# Minibinder variants against YciE from Sphingomonas

The target is the ferritin-like metal-binding protein YciE from Sphingomonas.

Target sequence: MSTDVKSMYQQALRNTHAMEHQGLVQMQAQVKGLDDYPQYASLLEQHIEVTKRQLARLEAEMEEAEAGSGALREAVTTAAGTVGAAVHGIMPDATLKNLYAGYAFQHEQIAAYQSLKVIADAAGHGGHASWIDQTIAEEQEAAKAVEALIAPVTQSFIAKNGK

Starting binder: SKEEKEKKKLKKFFKKQRKKALKLKKKVIKIYKSLGGNASKDAENLYYDLISEINQFLFNVAIYAFIYLNLP

Predicted complex (target, then binder):
Amino acid sequence: MSTDVKSMYQQALRNTHAMEHQGLVQMQAQVKGLDDYPQYASLLEQHIEVTKRQLARLEAEMEEAEAGSGALREAVTTAAGTVGAAVHGIMPDATLKNLYAGYAFQHEQIAAYQSLKVIADAAGHGGHASWIDQTIAEEQEAAKAVEALIAPVTQSFIAKNGK
Amino acid sequence: SKEEKEKKKLKKFFKKQRKKALKLKKKVIKIYKSLGGNASKDAENLYYDLISEINQFLFNVAIYAFIYLNLP
Repeated sequence: MSTDVKSMYQQALRNTHAMEHQGLVQMQAQVKGLDDYPQYASLLEQHIEVTKRQLARLEAEMEEAEAGSGALREAVTTAAGTVGAAVHGIMPDATLKNLYAGYAFQHEQIAAYQSLKVIADAAGHGGHASWIDQTIAEEQEAAKAVEALIAPVTQSFIAKNGK
Repeated sequence: SKEEKEKKKLKKFFKKQRKKALKLKKKVIKIYKSLGGNASKDAENLYYDLISEINQFLFNVAIYAFIYLNLP
């Protein structure tokens, strides 16, 4: 791996973009079939749109930082995103498990963006830090919303399995 | 039970995905090593990106396996 800070920033941008795209595909699969959970469906629909905006911000920064990706990278990131879709196809009634997966993934995103901010500063792109802060705040807000759903969704799980 | 059948399918699926990703990772490492230190900057960047993406995929498969096979 290159040790120069510009290359580190470019790689971090590409990795963060791959992570975001994977999350988008996972949420798009999970939002299907949530008729019994309208609050969670609404949350996912909103966060899918937030994630698309986060991707747009990343792509604008990647263009400016010359951190472009090729078709092979896009193929690998698409394959990574389809695992969540396949899980939904095999186990479609798994809403509580989806909450666990989503909540864990959001904290992975927060950590990745916090690291990206430090690398951006070191690479001389610190003037762009406000978009990173905005993204972190968006994920923290979404994570709190998911956290609030854990109790009622767990109660529904208990009711369904308790007979 | 329905859930036990679903978990069996998922376990097989995750095992297959992990196996495929590890095979791909080994191939990528082998190709990069075959360049013998003559890799261009672009080839080096692609190598590290691919390894990072494969590792992210492996991490996600492991997390999904834990959540979907072990948690309620």

All structures and binding effects described here are computed predictions, not laboratory measurements.

## The start and middle of helix 2

The first template is the starting binder itself, and the first variant carries two edits, K41P and E44R. Both positions lie near the start of the binder's helix 2. K41 only grazes the target's S7, and E44 has no lasting contact with the target. Together the edits are predicted to be harmless, with binding about level with the template, which stays as it is. Neither P41 nor R44 settles against the target, though Y68, further along the helix, now packs against the target's A101. Edits at positions with so little contact probably have little to disturb.

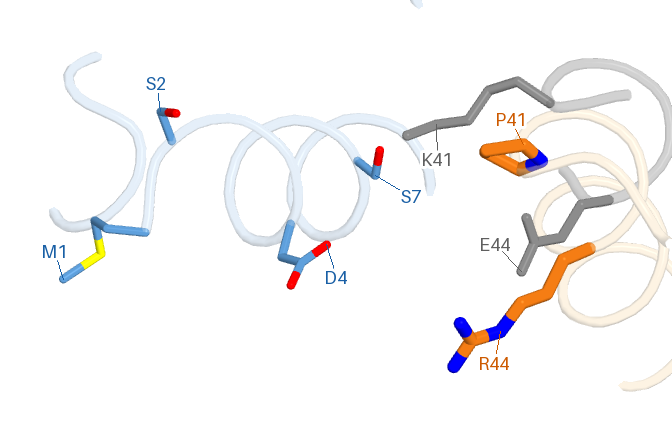
Close-up of K41P and E44R, with the old side chains in gray, the new ones in orange and the target's M1, S2, D4 and S7 in blue. Here and below, any dashes link polar atoms that lie close in one sampled model; the description keeps to bonds found in a majority of the models.

The next variant pairs E53Q with I67E, both on helix 2. E53 packs against the target's R73 and V76, while I67 sits against K97, Y100 and A101. The predicted effect is strongly negative, and the template is kept. The model gives no reliable placement for either new side chain, so their contacts cannot be read. I67E puts a charge where an oily side chain had packed, which may hurt, but the pair does not show which edit is responsible.

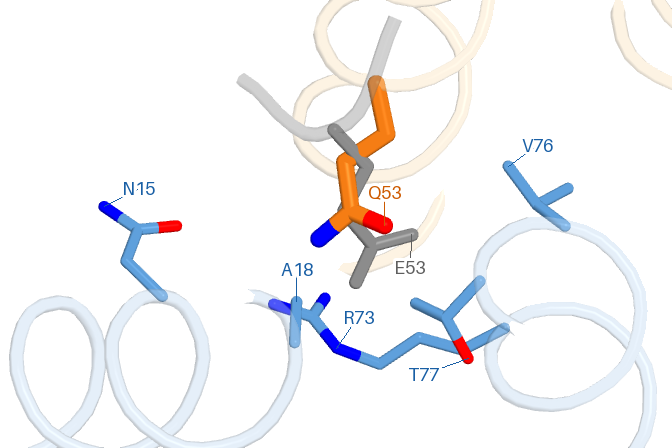
Close-up of E53Q with the target's N15, A18, R73, V76 and T77.

Position 41 returns in a variant with the single edit K41N. In the template, K41 has only its light touch on S7. Predicted binding is essentially unchanged, so the edit is not carried forward. N41 makes no lasting contact of its own. Elsewhere, the binder's E6 gains packing on the target's I90, while S52 loses its hydrogen bond to N15. The lysine's slight contact seems to matter little.

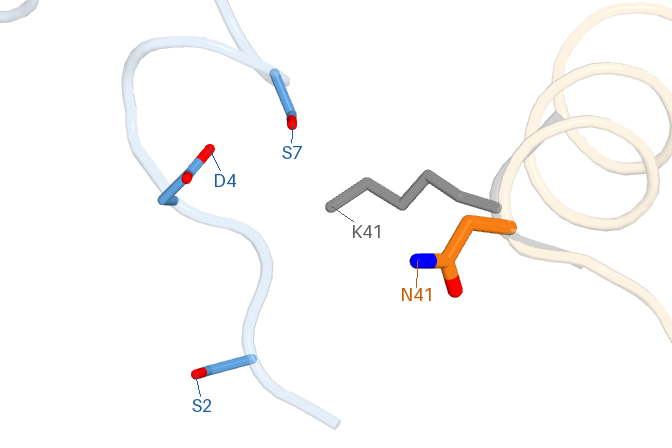
Close-up of K41N with the target's S2, D4 and S7.

## Helix 1 and the face of helix 2 near R73

L10E moves to the binder's helix 1. L10 packs against three apolar target residues, V87, I90 and M91. The edit is predicted to be damaging, and the template stands. E10 has no dependable modelled position, so there are no new contacts to compare. A likely reason is that a negative charge is a poor match for this oily patch.

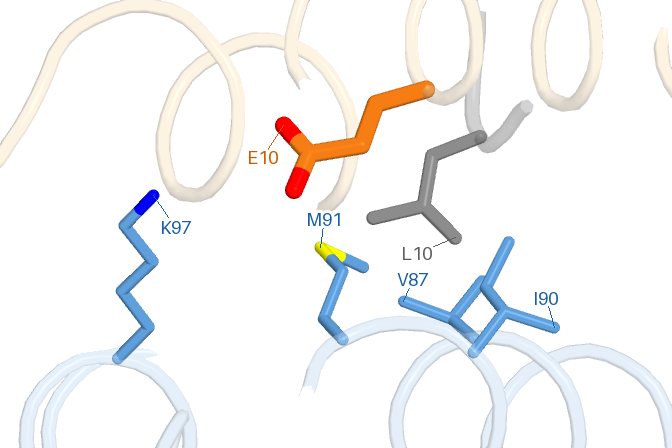
Close-up of L10E with the target's V87, I90, M91 and K97.

In the next variant, E53L is tried alone. E53 packs on the target's R73 and V76. This edit is predicted to strengthen binding, and the variant becomes the new template, with L53 carried forward. L53 itself packs only on R73. Around it, L50 also packs on R73, N60 packs on Q22, and Y68 forms a hydrogen bond with Q30. The list of contacts at position 53 is no longer than before, so it does not explain the gain by itself; removing a charge beside apolar V76 may contribute.

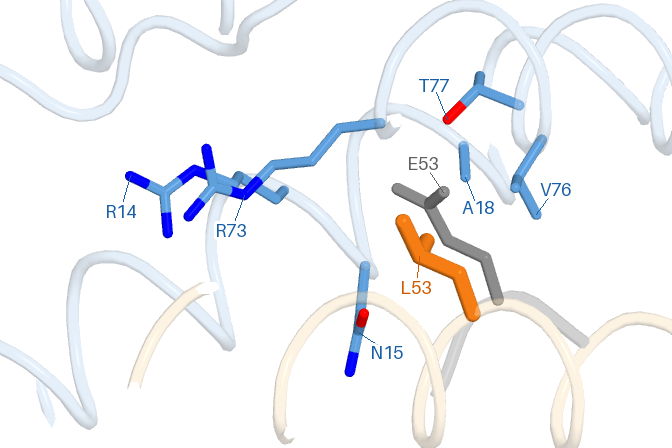
Close-up of E53L with the target's R14, N15, A18, R73, V76 and T77.

D49Y changes a residue one helical turn before L53. D49 forms salt bridges with the target's R14 and R73, packs on R73 and hydrogen-bonds to Q11. On this template, predicted binding is weaker, and D49 stays. Y49 does find partners, packing on Q11, R14, S69 and R73, but L46 and L50 lose their packing on R73, and Y64 loses its packing on V83. The loss of the acid's pairing with two arginines is a plausible cause.

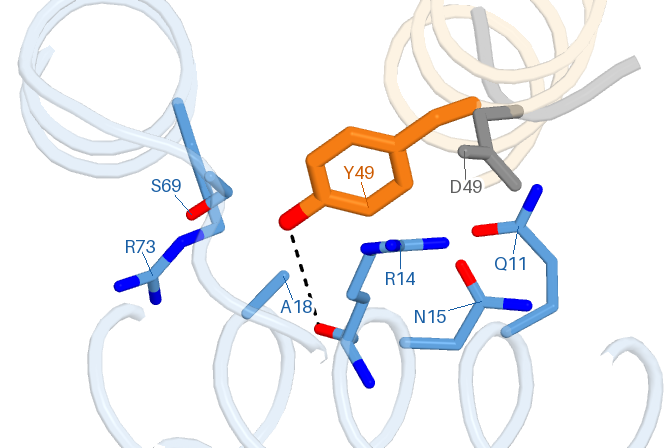
Close-up of D49Y with the target's Q11, R14, N15, A18, S69 and R73.

The edit Q56Y is also on helix 2. The side chain of Q56 hydrogen-bonds to the backbone of the target's N15. The variant is predicted to be harmful, so the template does not change. Y56 packs on M19 and E108 and hydrogen-bonds to E108, which looks like a fair exchange for the lost bond to N15. Elsewhere, Y68 loses its hydrogen bond to Q30 and L46 its packing on R73. The contacts do not clearly account for the result.

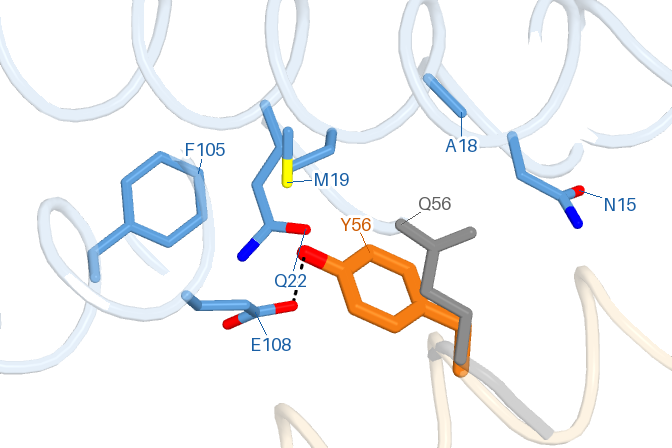
Close-up of Q56Y with the target's N15, A18, M19, Q22, F105 and E108.

## The ends of the binder and position 64

Two helix 1 edits come together next, E3L and L24S. E3 forms a salt bridge with the target's K97, while L24 makes only slight contact with V76. The pair is predicted to weaken binding, and neither edit is kept. L3 makes only a faint contact with M91, and S24 has no lasting one. L46 and L50 also lose their packing on R73, and Y64 its packing on V83. Losing the opposite charge facing K97 may contribute, but the two edits are not separated.

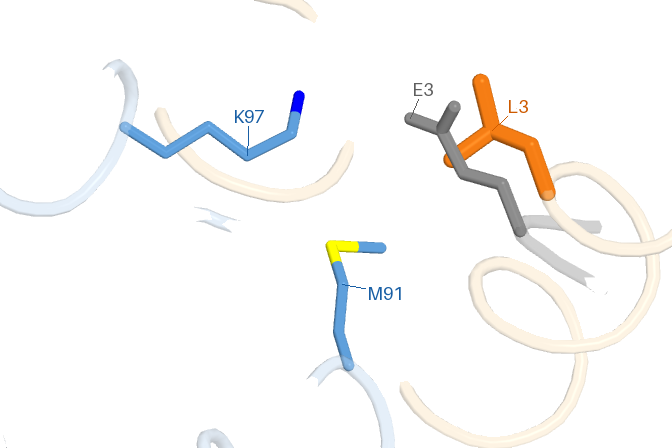
Close-up of E3L with the target's M91 and K97.

L53E and P72L are then combined. The first restores the starting binder's glutamate at 53, where L53 packs on the target's R73; the second changes the binder's last residue, P72, which packs on L96, Y100 and F157. The predicted effect is negative, and the template keeps L53 and P72. E53 packs on V76, and L72 only skims L96, K97 and Y100. The result agrees with the earlier gain from replacing glutamate at 53, but P72L may also share in the loss.

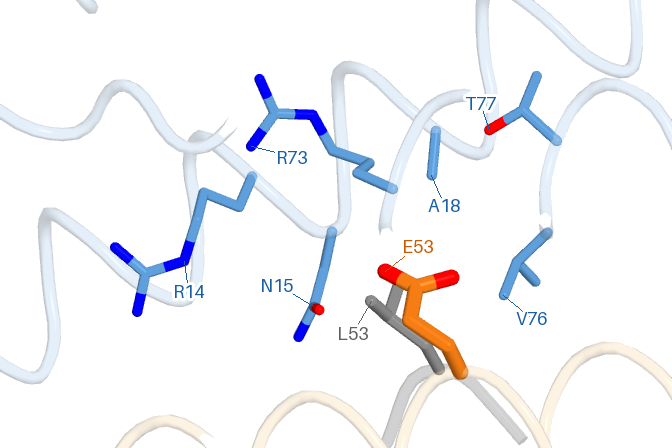
Close-up of L53E with the target's R14, N15, A18, R73, V76 and T77.

In the Y64R variant, the edit falls in the later part of helix 2. Y64 packs on the target's Q26, V83, G84 and V87 and hydrogen-bonds to Q26. Changing it is predicted to be damaging, so the tyrosine stays. R64 keeps the hydrogen bond to Q26 but none of the packing. A charged side chain probably replaces an aromatic one poorly beside V83 and V87.

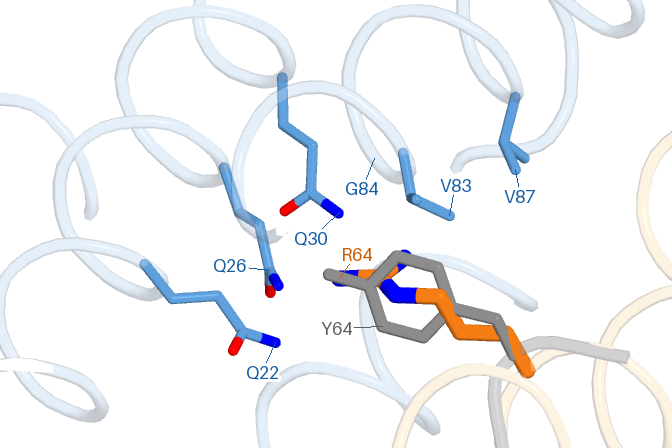
Close-up of Y64R with the target's Q22, Q26, Q30, V83, G84 and V87.

## Helix 2 at positions 49, 52, 53 and 68

D49Y is tried again, now together with Y68T. D49 has its salt bridges to the target's R14 and R73 and its hydrogen bond to Q11. Y68 packs on V87, K97 and A101 and hydrogen-bonds to Q30 and N98. The pair is predicted to be advantageous, and both edits enter the new template alongside L53. The whole binder shifts on the target. Y49 now packs on R14, H17, A18, R73, V76 and T77 and hydrogen-bonds to H17, while T68 packs on M91 and K97. The salt bridge from E3 to K97 is lost, yet N45 gains a hydrogen bond to R14. The shifted pose may give the aromatic ring at 49 better partners than it had when D49Y was tried alone. How much Y68T contributes by itself is unknown.

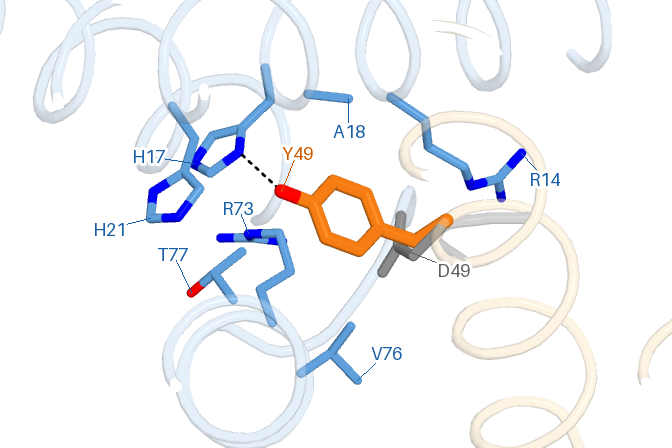
Close-up of D49Y with the target's R14, H17, A18, H21, R73, V76 and T77, the old binder laid onto the new pose.

L53Y follows on this template. In the shifted pose, L53 packs on the target's A18, Q22, V76 and T77, and its backbone hydrogen-bonds to Q22. Predicted binding is stronger again, and Y53 is carried into the new template. Y53 packs on A18, H21, Q22, A79 and A80, adds a hydrogen bond to H21, and keeps the backbone bond to Q22. Nearby, K20 now hydrogen-bonds to the backbone of T82, and D42 to S69. A large aromatic side chain with a polar group can both pack on the alanines and bond to the histidine, which probably helps.

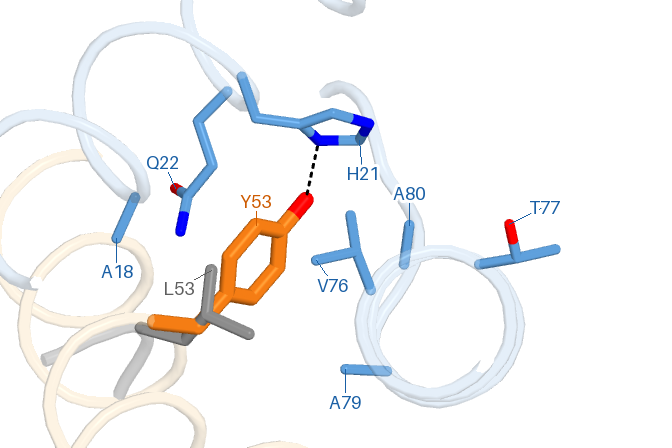
Close-up of L53Y with the target's A18, H21, Q22, V76, T77, A79 and A80.

The neighbouring position is changed by S52F. S52 hydrogen-bonds to the target's Q11 and N15 and packs on N15. This edit is predicted to be severely damaging, and S52 remains. F52 packs on N15 and A18 but has no hydrogen bonds, and D42 loses its contacts with S69 and G70. A bulky, apolar ring is probably a bad fit where a small polar side chain had served two polar residues.

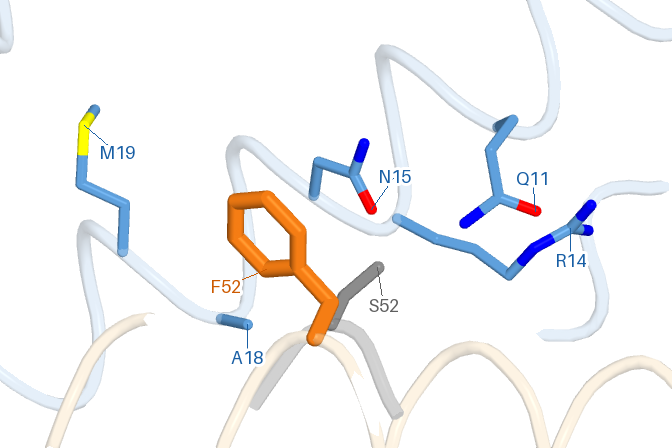
Close-up of S52F with the target's Q11, R14, N15, A18 and M19.

## Positions 48, 10 and 57

Y48R brings a positive charge to helix 2. Y48 packs on the target's R14. The edit is predicted to be tolerated, with no real change in binding, and the template keeps Y48. R48 still packs on R14, although the two like charges now lie close together. Y49 gains packing on R73 and T77, while K20, L24 and D42 lose contacts. The retained packing may offset some of the repulsion.

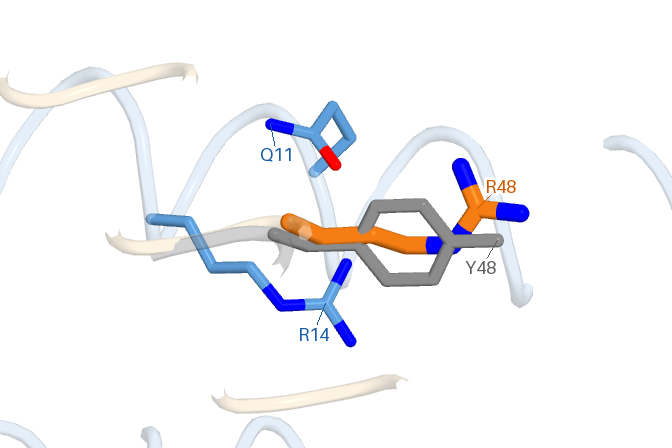
Close-up of Y48R with the target's Q11 and R14.

Position 10 is revisited with L10N. In the current pose, L10 packs on the target's I90 and M91. Predicted binding stays about the same, and L10 is retained. N10 keeps its packing on I90 but not on M91, and K20 and D42 lose some hydrogen bonds elsewhere. Asparagine is polar but uncharged, so the earlier harm from L10E may owe more to the charge than to polarity alone. The two edits were tried on different templates, however, which limits the comparison.

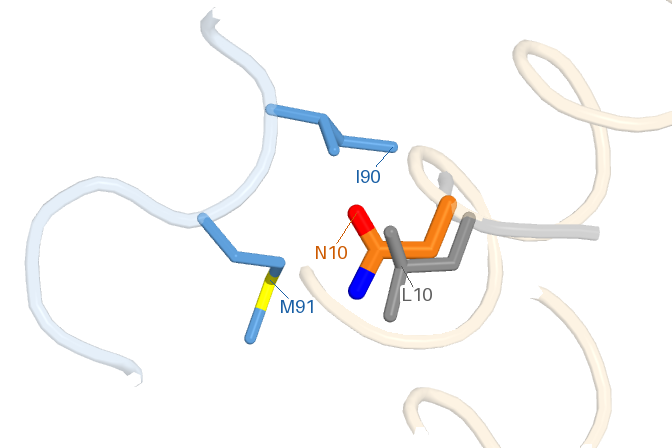
Close-up of L10N with the target's I90 and M91.

Y48L tests an oily side chain where tyrosine packs on the target's R14. This edit, too, is predicted to be harmless and leaves the template as it was. L48 still packs on R14, and no other contact changes. Tyrosine, arginine and leucine all keep this one contact, which may be why the choice matters little.

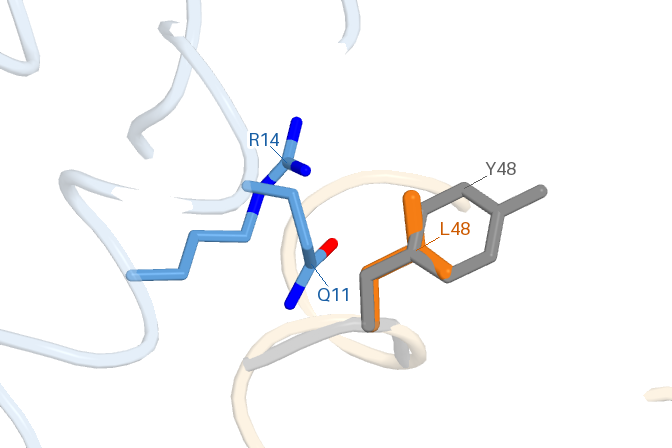
Close-up of Y48L with the target's Q11 and R14.

F57R puts a charge in the middle of helix 2. F57 packs on the target's Q22, V83, G84 and V87, and its backbone hydrogen-bonds to Q22. No clear change in binding is predicted, and F57 is kept. R57 loses the packing but retains the backbone bond, and its side chain hydrogen-bonds to the backbone of G81. That new polar contact may make up for the lost packing.

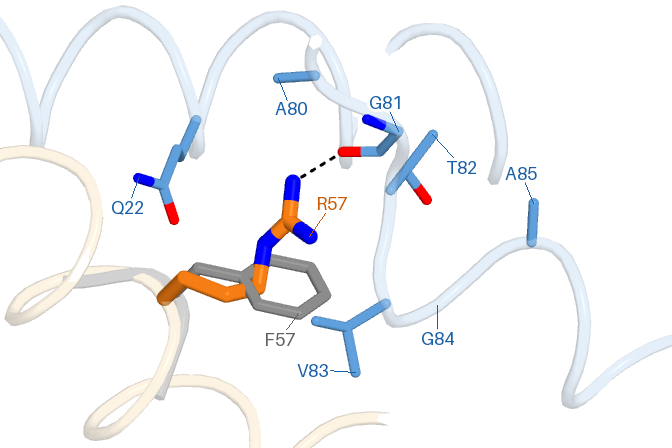
Close-up of F57R with the target's Q22, A80, G81, T82, V83, G84 and A85.

## Positions 24 and 53

L24F on helix 1 is combined with Y53D on helix 2. L24 packs on the target's T82. Y53 packs on A18, H21, Q22, A79 and A80, hydrogen-bonds to H21, and has its backbone bond to Q22. Together the edits are predicted to weaken binding, so neither is adopted. F24 has no lasting contact. D53 keeps the backbone bond and hydrogen-bonds to Q22 and T78, but its packing is gone. A small, charged side chain cannot replace the broad contact of an aromatic ring, a likely part of the loss, though L24F may contribute as well.

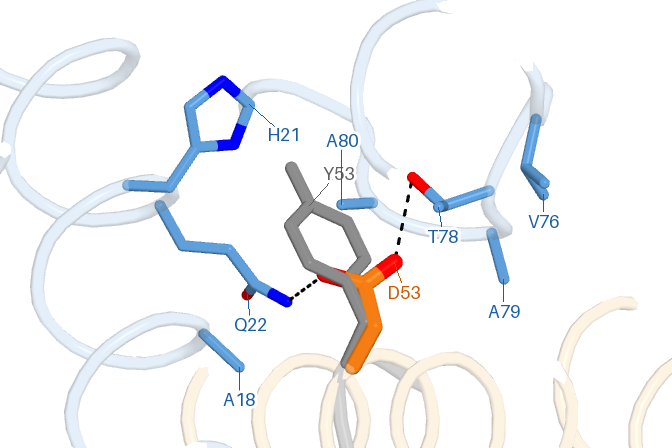
Close-up of Y53D with the target's A18, H21, Q22, V76, T78, A79 and A80.

## The final design

The best design overall is the template with Y49, Y53 and T68. It differs from the starting binder by D49Y, E53Y and Y68T, and is predicted to bind far more strongly.

Final binder: SKEEKEKKKLKKFFKKQRKKALKLKKKVIKIYKSLGGNASKDAENLYYYLISYINQFLFNVAIYAFITLNLP

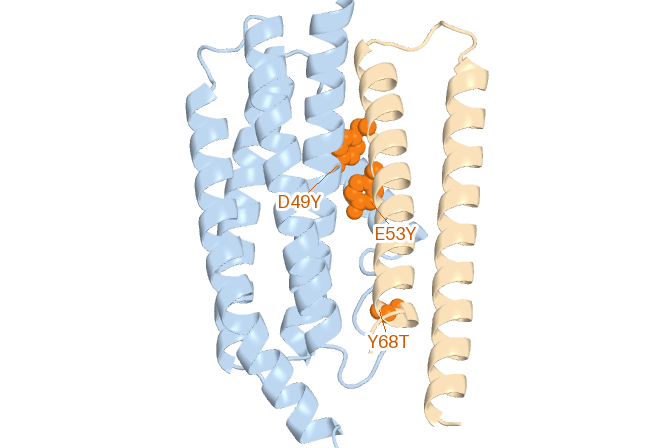
The whole final complex, with the target in pale blue, the binder in pale orange and the side chains that differ from the start as orange spheres.

## What this target wants from a binder

The predictions favor a helix 2 that carries most of the interface. Position 53 gives the clearest lesson: it faces the target's A18, H21, Q22, A79 and A80 and does best with a large, uncharged side chain. Leucine improves on glutamate, and tyrosine on leucine. Both returns to an acid coincide with weaker predicted binding, though each came with a second edit.

At 49, the lesson depends on the pose. Tyrosine is predicted to hurt in the first pose, where aspartate pairs with R14 and R73, but belongs to an improved design in the shifted one, where it meets H17, A18 and V76. Because it arrived there with Y68T, the gain belongs to the pair.

Position 52 favors a small polar side chain near Q11 and N15; a bulky aromatic there is the clearest single edit to avoid. Position 64 favors an aromatic side chain over a positive charge. Glutamine at 56 is preferred to tyrosine, for reasons the contacts leave open. At 67, isoleucine packs well on K97, Y100 and A101, and glutamate there is a doubtful choice, though it was tried only alongside another edit.

On helix 1, position 10 lies by the apolar I90 and M91. Leucine and asparagine are both predicted to serve, while glutamate is best avoided. L24 seems worth keeping, but both edits there were paired with others. The salt bridge from E3 to K97 is not indispensable, since predicted binding improves in the shifted pose without it.

Some positions leave room for other needs. Position 48 accepts tyrosine, arginine or leucine, 57 accepts phenylalanine or arginine, and 41 accepts lysine or asparagine, all without a clear predicted cost. Whether any of these designs binds in reality remains to be tested.